Recognising the strands and loops of a class I methyltransferase

A surface built from strands and loops poses a mixed chemical problem. It presents charged side chains, nonpolar patches and exposed backbone close together, and a partner must make up for the water it displaces from each. Here the surface belongs to a class I SAM-dependent methyltransferase from Actinomycetes, and the partner is a helical minibinder of 71 residues. All structures and effects described come from computation, and none from experiment.

Target sequence: MSVTDQASREPQASSESKDSKEYVFDPTWDQETERLRANEAIWDPGTIERLERLGVAPGWHALEVGAGSGSIAGWLGERVGPTGRVLAADLETGRLEALRAPHVEVARIDIRTEELPAESFDLVHSRMVVQHLEDRPAAVANMVRALKPGGWLFLEDTDSLPLFRSATSEDFLQDVRAAGYGLMRRSGHEPRGGHFDLEAMLATELEEVSAEGRAVMVRGGSFQARHYQLWLEFMKPRIVAEGEVSAERVDEALAEMGDPAHHWLTQVLISSFGRKPR

Starting binder sequence: MDKNLETLKKKMDPKDFKELMEVMEEYQEKKNNGTLTEEDEAEFYKFMEKMAKKYPKQRLILKYIKFSLMR

Co-folded model of the target and the binder:
């Protein structure tokens, strides 16, 4: 998934390009942190609601795959408490170090290739990671092996179809949506990605397999809107080079995303659940 | 038998696996009877980290066992 380049292709910046002090203040690092935090602000309330419905409780052991900037791993740490355990896993762990506690561990893990502890977790959760993997069935199988008997796999990935739908106009931001997702699609992104989590789970031993979708309304100029502005800013050079949308139009779209007069619908986040047999 | 321990039994030198089991059992016994000291905690941590370095393919299993037992 090359269009989501910050999360999937370069989990860590090259250590040889600059001294560590100067790299820490790199605006690109801070912008990626902001993008991740804005994404958390959009989706965390619904993810937490679903974790509560699954019954996440004191004493549980949880694995958060692709923990990002760590909001869900942090919530899990509070919910499972000191008698539980949380392992927060990502290819880039620098944003997660503040989460470390006696019962919360941070680890660099490549879910594509590394052996996870078998039958160890009451919950394995991942949000907006699996949709970027070339071999989703292998990753899902790896996560299922890590579940205790009776444990839950909870995956959340997107369907981008309704993104930017708005009362502002029927075609609101649809040109930049088409350009951005066109690039992502040509680089291997599946815009229906969340639907395939359900199919992958149905192909395993998991029981009680189900799925549901949600979308959130975003107001222009909000912190949540920063997620989309930063996505479009990161995509701008490639969008303009492809010639589908001018640099001027991209700048207009960024301003529209910053205008509190506008509201738009997010992608649908598809939450898929499956329980490992006892 | 615990699937993780089955994996370690297959993959580790039998002598190292026997030592691992002895160290884990001793740690758990002291924890259960309230005799665990700070030195015991440090020695267990150090032993488990040593094993994770010696067995890099099983490092996540070994680190998880350590993490799971230490409270």
């Amino acid at each position: 998934m090359s269009v989501t380049d910050q999360a999937s292709r370069e989990p860590q910046a090259s250590s040889e390009s600059k001294d560590s002090k100067e790299y820490v203040f790199d605006p690109t690092w801070d912008q990626e942190t902001e993008r991740l935090r804005a994404n958390e602000a959009i989706w965390d309330p619904g993810t937490i609601e679903r974790l509560e419905r699954l019954g996440v409780a004191p004493g549980w052991h949880a694995l958060e795959v692709g923990a990002g900037s760590g909001s869900i791993a942090g919530w899990l740490g509070e919910r499972v408490g000191p008698t539980g355990r949380v392992l927060a896993a990502d290819l880039e762990t620098g944003r997660l170090e503040a989460l470390r506690a006696p019962h919360v561990e941070v680890a660099r893990i490549d879910i594509r290739t590394e052996e996870l502890p078998a039958e160890s977790f009451d919950l394995v959760h991942s949000r907006m990671v699996v949709q970027h993997l070339e071999d989703r069935p292998a990753a899902v199988a790896n996560m299922v092996r890590a579940l205790k008997p009776g444990g839950w796999l909870f995956l959340e990935d997107t369907d981008s179809l309704p993104l930017f739908r708005s009362a502002t106009s029927e075609d609101f931001l649809q040109d930049v949506r088409a350009a951005g997702y066109g690039l992502m699609r040509r680089s291997g992104h599946e815009p229906r990605g969340g639907h395939f989590d359900l199919e992958a789970m149905l192909a395993t031993e998991l029981e009680e397999v189900s799925a549901e979708g949600r979308a959130v309304m975003v107001r222009g100029g909000s912190f949540q809107a920063r997620h989309y502005q930063l996505w479009l800013e990161f995509m701008k050079p490639r969008i303009v080079a492809e010639g589908e949308v001018s640099a001027e139009r991209v700048d207009e779209a960024l301003a529209e995303m910053g205008d509190p007069a506008h509201h738009w619908l997010t992608q649908v986040l598809i939450s898929s659940f499956g329980r490992k047999p006892r | 038998m615990d699937k993780n321990l089955e994996t370690l039994k297959k993959k580790m030198d039998p002598k190292d696996f026997k030592e691992l089991m002895e160290v884990m059992e001793e740690y758990q016994e002291k924890k259960n009877n309230g005799t665990l000291t700070e030195e015991d905690e440090a020695e267990f941590y150090k032993f488990m980290e040593k094993m994770a370095k010696k067995y890099p393919k099983q490092r996540l299993i070994l680190k998880y066992i350590k993490f799971s037992l230490m409270r």

The binder's fourth helix lies across target strand residues H61, R85, V86 and V104 to R108, and across loop residues I109 and E114 to F121. Its first helix meets target P117 to S120, and its tail reaches target R85. Each candidate is made from the template, meaning the best design so far, and compared with it.

Relative to the starting design, M24I+Q58H is predicted to favor complex formation. In a binder loop, Q58 only grazes target E115, whereas H58 forms a hydrogen bond with it. Position 24, in the second helix, has no lasting target contact as either residue. The new bond is a plausible cause, although the two changes are not tested apart. Both enter the template.

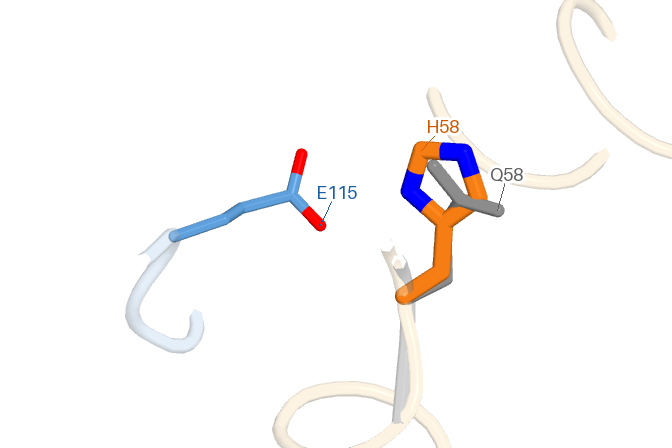
Q58H beside target E115, with the old side chain gray, the new one orange and target residues blue. These views use one predicted model apiece and draw its polar contacts as dashes; a bond that most other predictions lack is treated as absent in the text.

The L60A form is predicted to perform worse than the template. In the fourth helix, L60 rests against target I109. Alanine still touches I109, adds target L116 and makes a backbone hydrogen bond to target E114, but the backbones of binder F67 and M70 lose their bonds to target R85. A smaller side chain may let the helix settle differently, at the expense of its far end. Leucine stays.

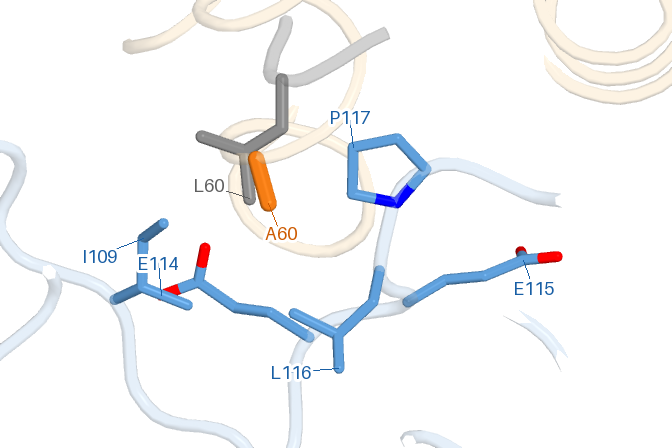
L60A with target I109 and E114 to P117.

The computed effect of I61L+R71D on binding is negative. Either residue at binder position 61 packs against target E115. In the tail, R71 only brushes target P102, and aspartate makes similarly faint contact with P102 and R85. Binder L60 gains target L116 and P117, while binder N4 loses its packing on target A118. These shifts offer no clear explanation, and neither change is kept.

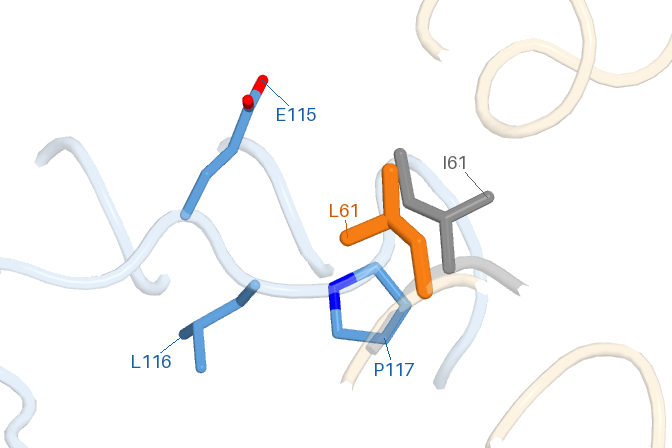
I61L with target E115, L116 and P117.

L60F+Y64R seems, in the model, to strongly disfavor complex formation. No reliable bound arrangement emerges, so the new contacts are unknown. In the template, L60 meets target I109, while Y64, a helical turn along, packs on target P117, S120 and F121 and hydrogen bonds to target H61 and the S120 backbone. Phenylalanine may crowd the first spot, or flexible, charged arginine may be a poor substitute for a ring at the second. The pair is discarded.

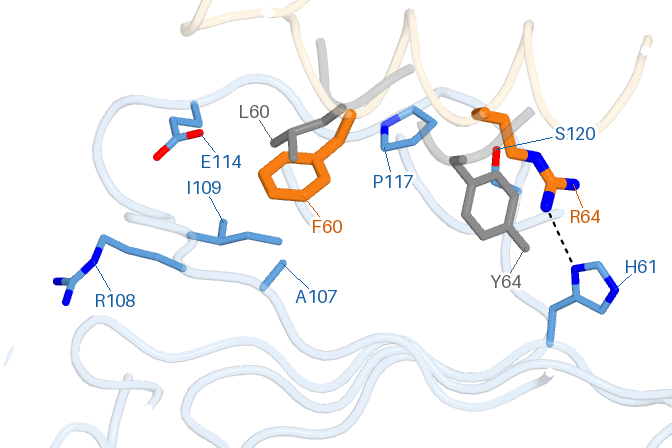
L60F+Y64R with target H61, A107 to I109, E114, P117 and S120.

The L60V+F67Y form is expected to perform far worse than the template. Valine keeps target I109 and adds E114 and P117. Binder F67 spreads over target R85, V86, H103, V104 and E105, with a backbone hydrogen bond to R85, but tyrosine retains only the E105 packing. Binder M70 also loses its bond to R85, and Y64 its bond to the target S120 backbone. The added hydroxyl may displace the ring, though valine could share responsibility. The template stands.

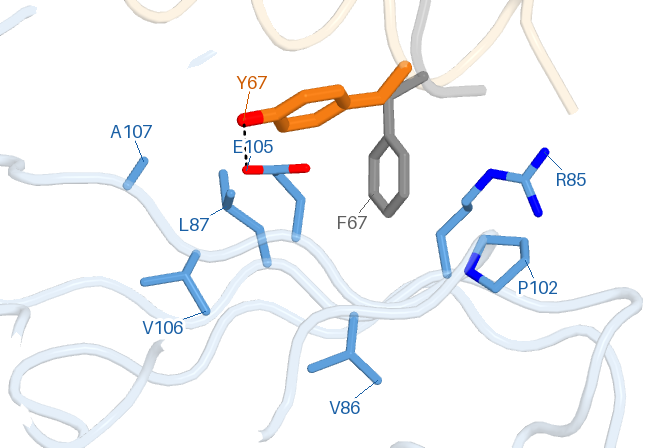
F67Y with target R85 to L87, P102 and E105 to A107.

The predicted effect of K3R+Y64F on binding is strongly negative. Arginine preserves the packing and salt bridge that binder K3 makes with target E119. Phenylalanine preserves the packing of Y64 but, lacking a hydroxyl, gives up the hydrogen bonds to target H61 and S120. The bond from binder M70 to target R85 also disappears. The hydroxyl is the likelier cause, although K3R is not ruled out, and both changes are dropped.

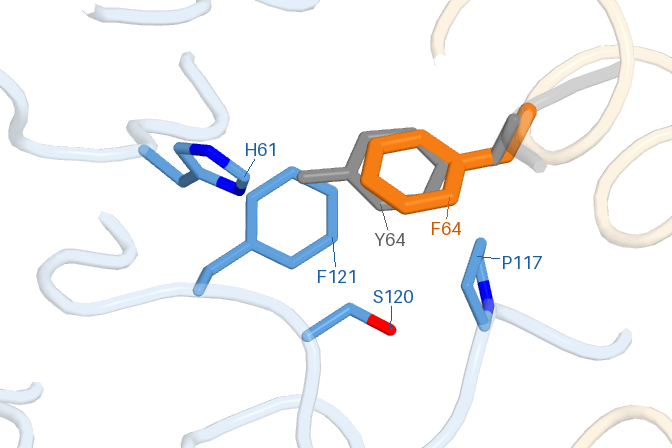
Y64F with target H61, P117, S120 and F121.

S68H is predicted to strongly disfavor complex formation relative to the template. Near the end of the fourth helix, the S68 backbone hydrogen bonds to target R85. Histidine loses this bond and merely skims target H61, and binder M70 loses R85 as well. A bulky ring probably prevents the close approach that these backbone bonds require. Serine is retained.

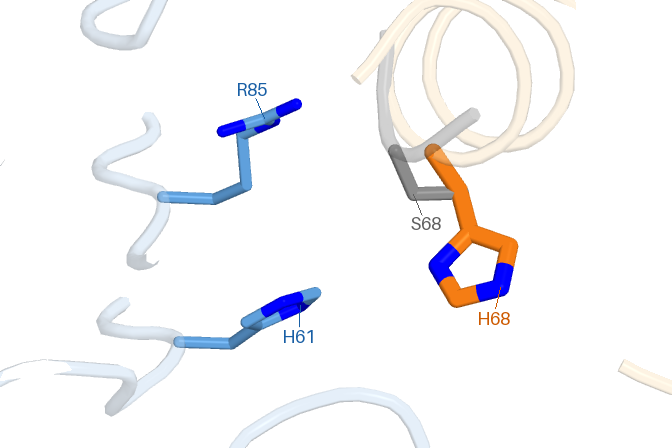
S68H with target H61 and R85.

The I61L form is modelled to perform on a par with the template. Both isomers pack against target E115, so the position of the branch appears to matter little here. This suggests that R71D, alone or in combination, accounts for the earlier setback with I61L+R71D. Isoleucine remains.

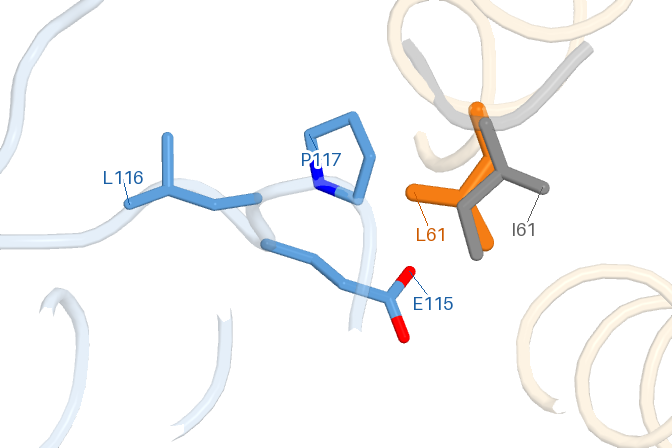
I61L on its own, with target E115, L116 and P117.

The computed effect of L60I on binding is positive. Isoleucine keeps leucine's contact with target I109 and extends to E114 and P117. It has the same volume but branches nearer the backbone, which may fit this patch better. Valine reaches the same residues in an unfavorable candidate, but it is smaller and accompanied by F67Y. L60I joins the template.

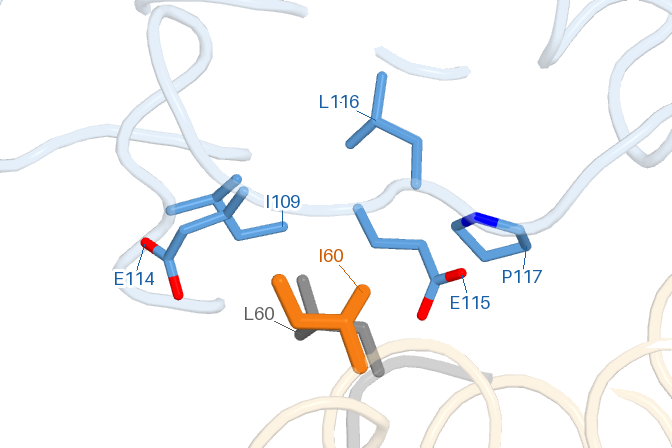
L60I with target I109 and E114 to P117.

T7I seems to favor the modelled complex. In the first helix, T7 lies just within reach of target E115. Isoleucine lightly touches both E115 and A118, and binder K3 now packs on A118. The nonpolar side chain may help seat this helix, but such faint contacts explain little. T7I is carried forward.

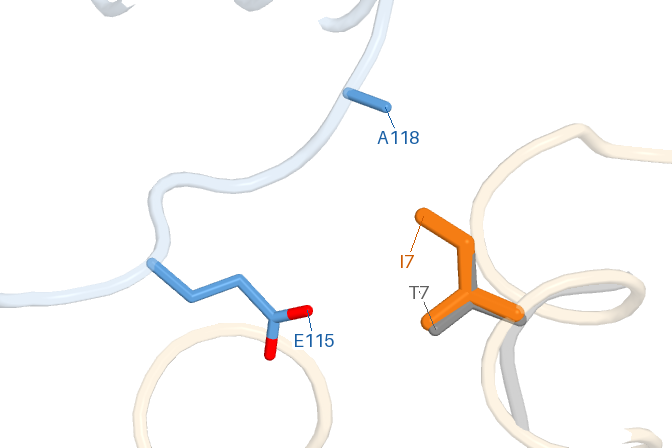
T7I with target E115 and A118.

The N4D form is predicted to perform far worse than the template. Binder N4 packs on target P117 and A118 and hydrogen bonds to S120 and the A118 backbone. Aspartate keeps P117 and the backbone bond, but loses the S120 bond and the A118 packing. Despite its similar shape, it lacks the amide's donor group and brings negative charge to an acidic loop, which may explain the cost. Asparagine stays.

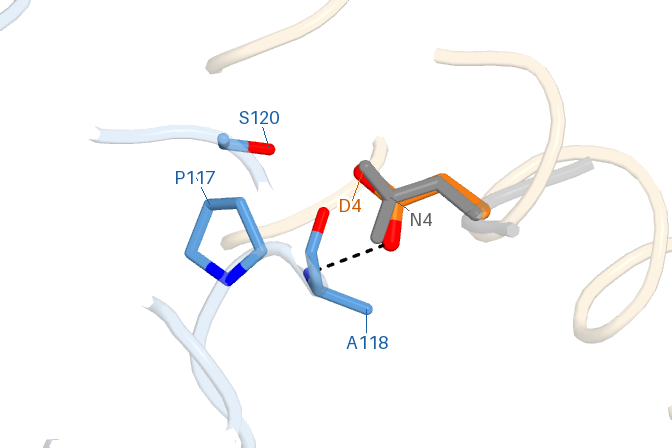
N4D with target P117, A118 and S120.

The expected effect of F67L on binding is neutral. Leucine loses target V86 but keeps R85, H103, V104 and E105, including the backbone bond to R85. Elsewhere, binder K3 gains a salt bridge to target E119 and Y64 a bond to the target S120 backbone, while N4 loses packing on target A118. Nonpolar bulk thus appears sufficient at position 67 without an aromatic ring. The template keeps phenylalanine.

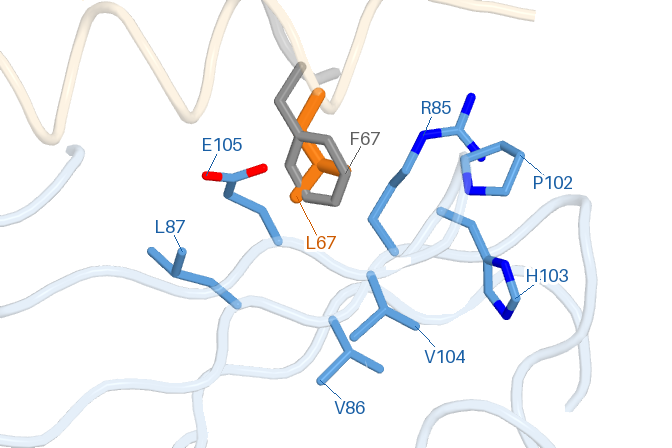
F67L with target R85 to L87 and P102 to E105.

R59K+M70E is computed to disfavor complex formation. Binder R59 forms a salt bridge with target E114 and a hydrogen bond to the target R108 backbone. Lysine, without the broad guanidinium group, keeps only the bridge. In the tail, glutamate loses M70's backbone bond to target R85 and hardly touches that residue, despite their opposite charges. Either loss could be responsible, and neither change is adopted.

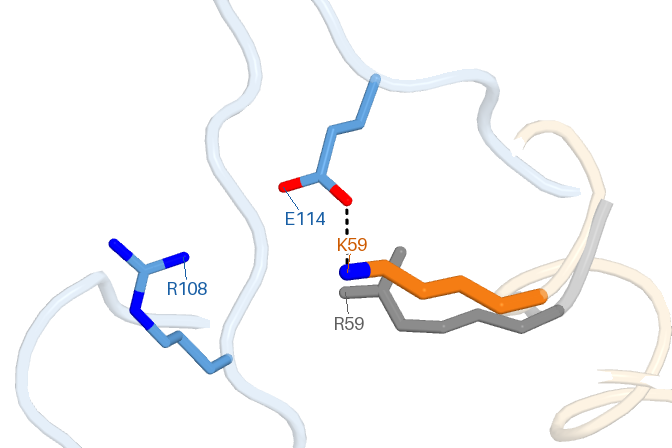
R59K with target R108 and E114.

The N4V form is predicted to perform far worse than the template. Valine packs only on target P117 and forfeits asparagine's hydrogen bonds to A118 and S120. Binder K3 also loses target A118, and R71 its bond to the target P82 backbone. Together with N4D, this suggests that the position needs a neutral group able to both donate and accept hydrogen bonds. N4 is retained.

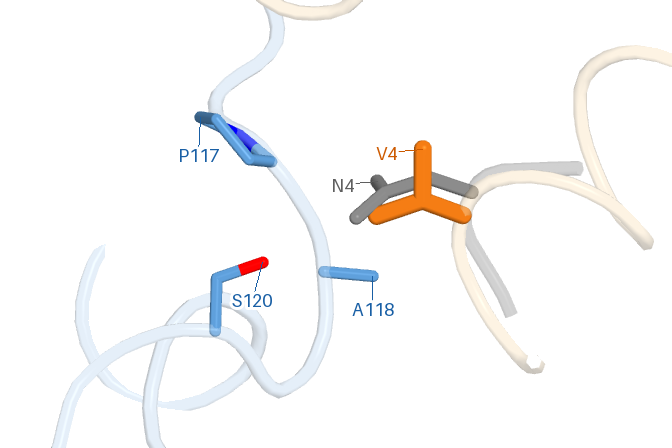
N4V with target P117, A118 and S120.

The best design overall combines T7I, M24I, Q58H and L60I. It is predicted to bind far better than the starting design, and its interface is modelled with confidence.

Final binder sequence: MDKNLEILKKKMDPKDFKELMEVIEEYQEKKNNGTLTEEDEAEFYKFMEKMAKKYPKHRIILKYIKFSLMR

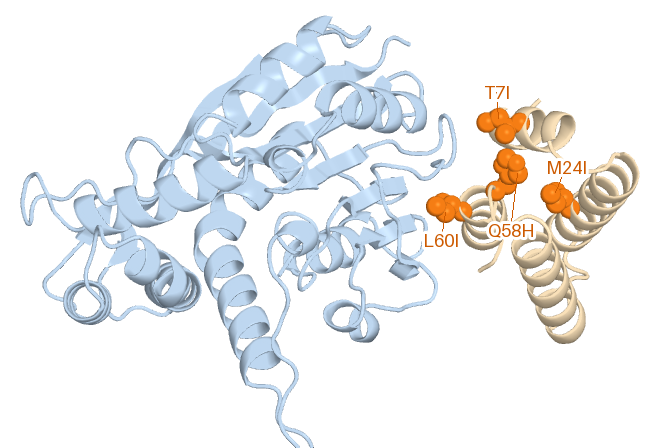
The final complex, with the target pale blue, the binder pale orange and side chains that differ from the start as orange spheres.

For this target, the predictions favor a nonpolar helical face held by well-placed hydrogen bonds. The clearest preferences are for asparagine at binder position 4, against target A118 and S120, isoleucine at 60, over target I109, E114 and P117, and a small serine at 68, letting the backbone reach target R85. Phenylalanine or leucine serves at 67, isoleucine or leucine at 61, and isoleucine is preferred to threonine at 7. Paired changes give less certain support to tyrosine at 64, bonded to target H61, histidine at 58, beside target E115, and arginine at 59, spanning target R108 and E114. The predictions argue against aspartate or valine at 4, alanine at 60 and histidine at 68, and more tentatively against tyrosine at 67 and acidic residues at 70 or 71. They also favor keeping the tail's backbone bond to target R85, whose loss repeatedly accompanies a poorer result.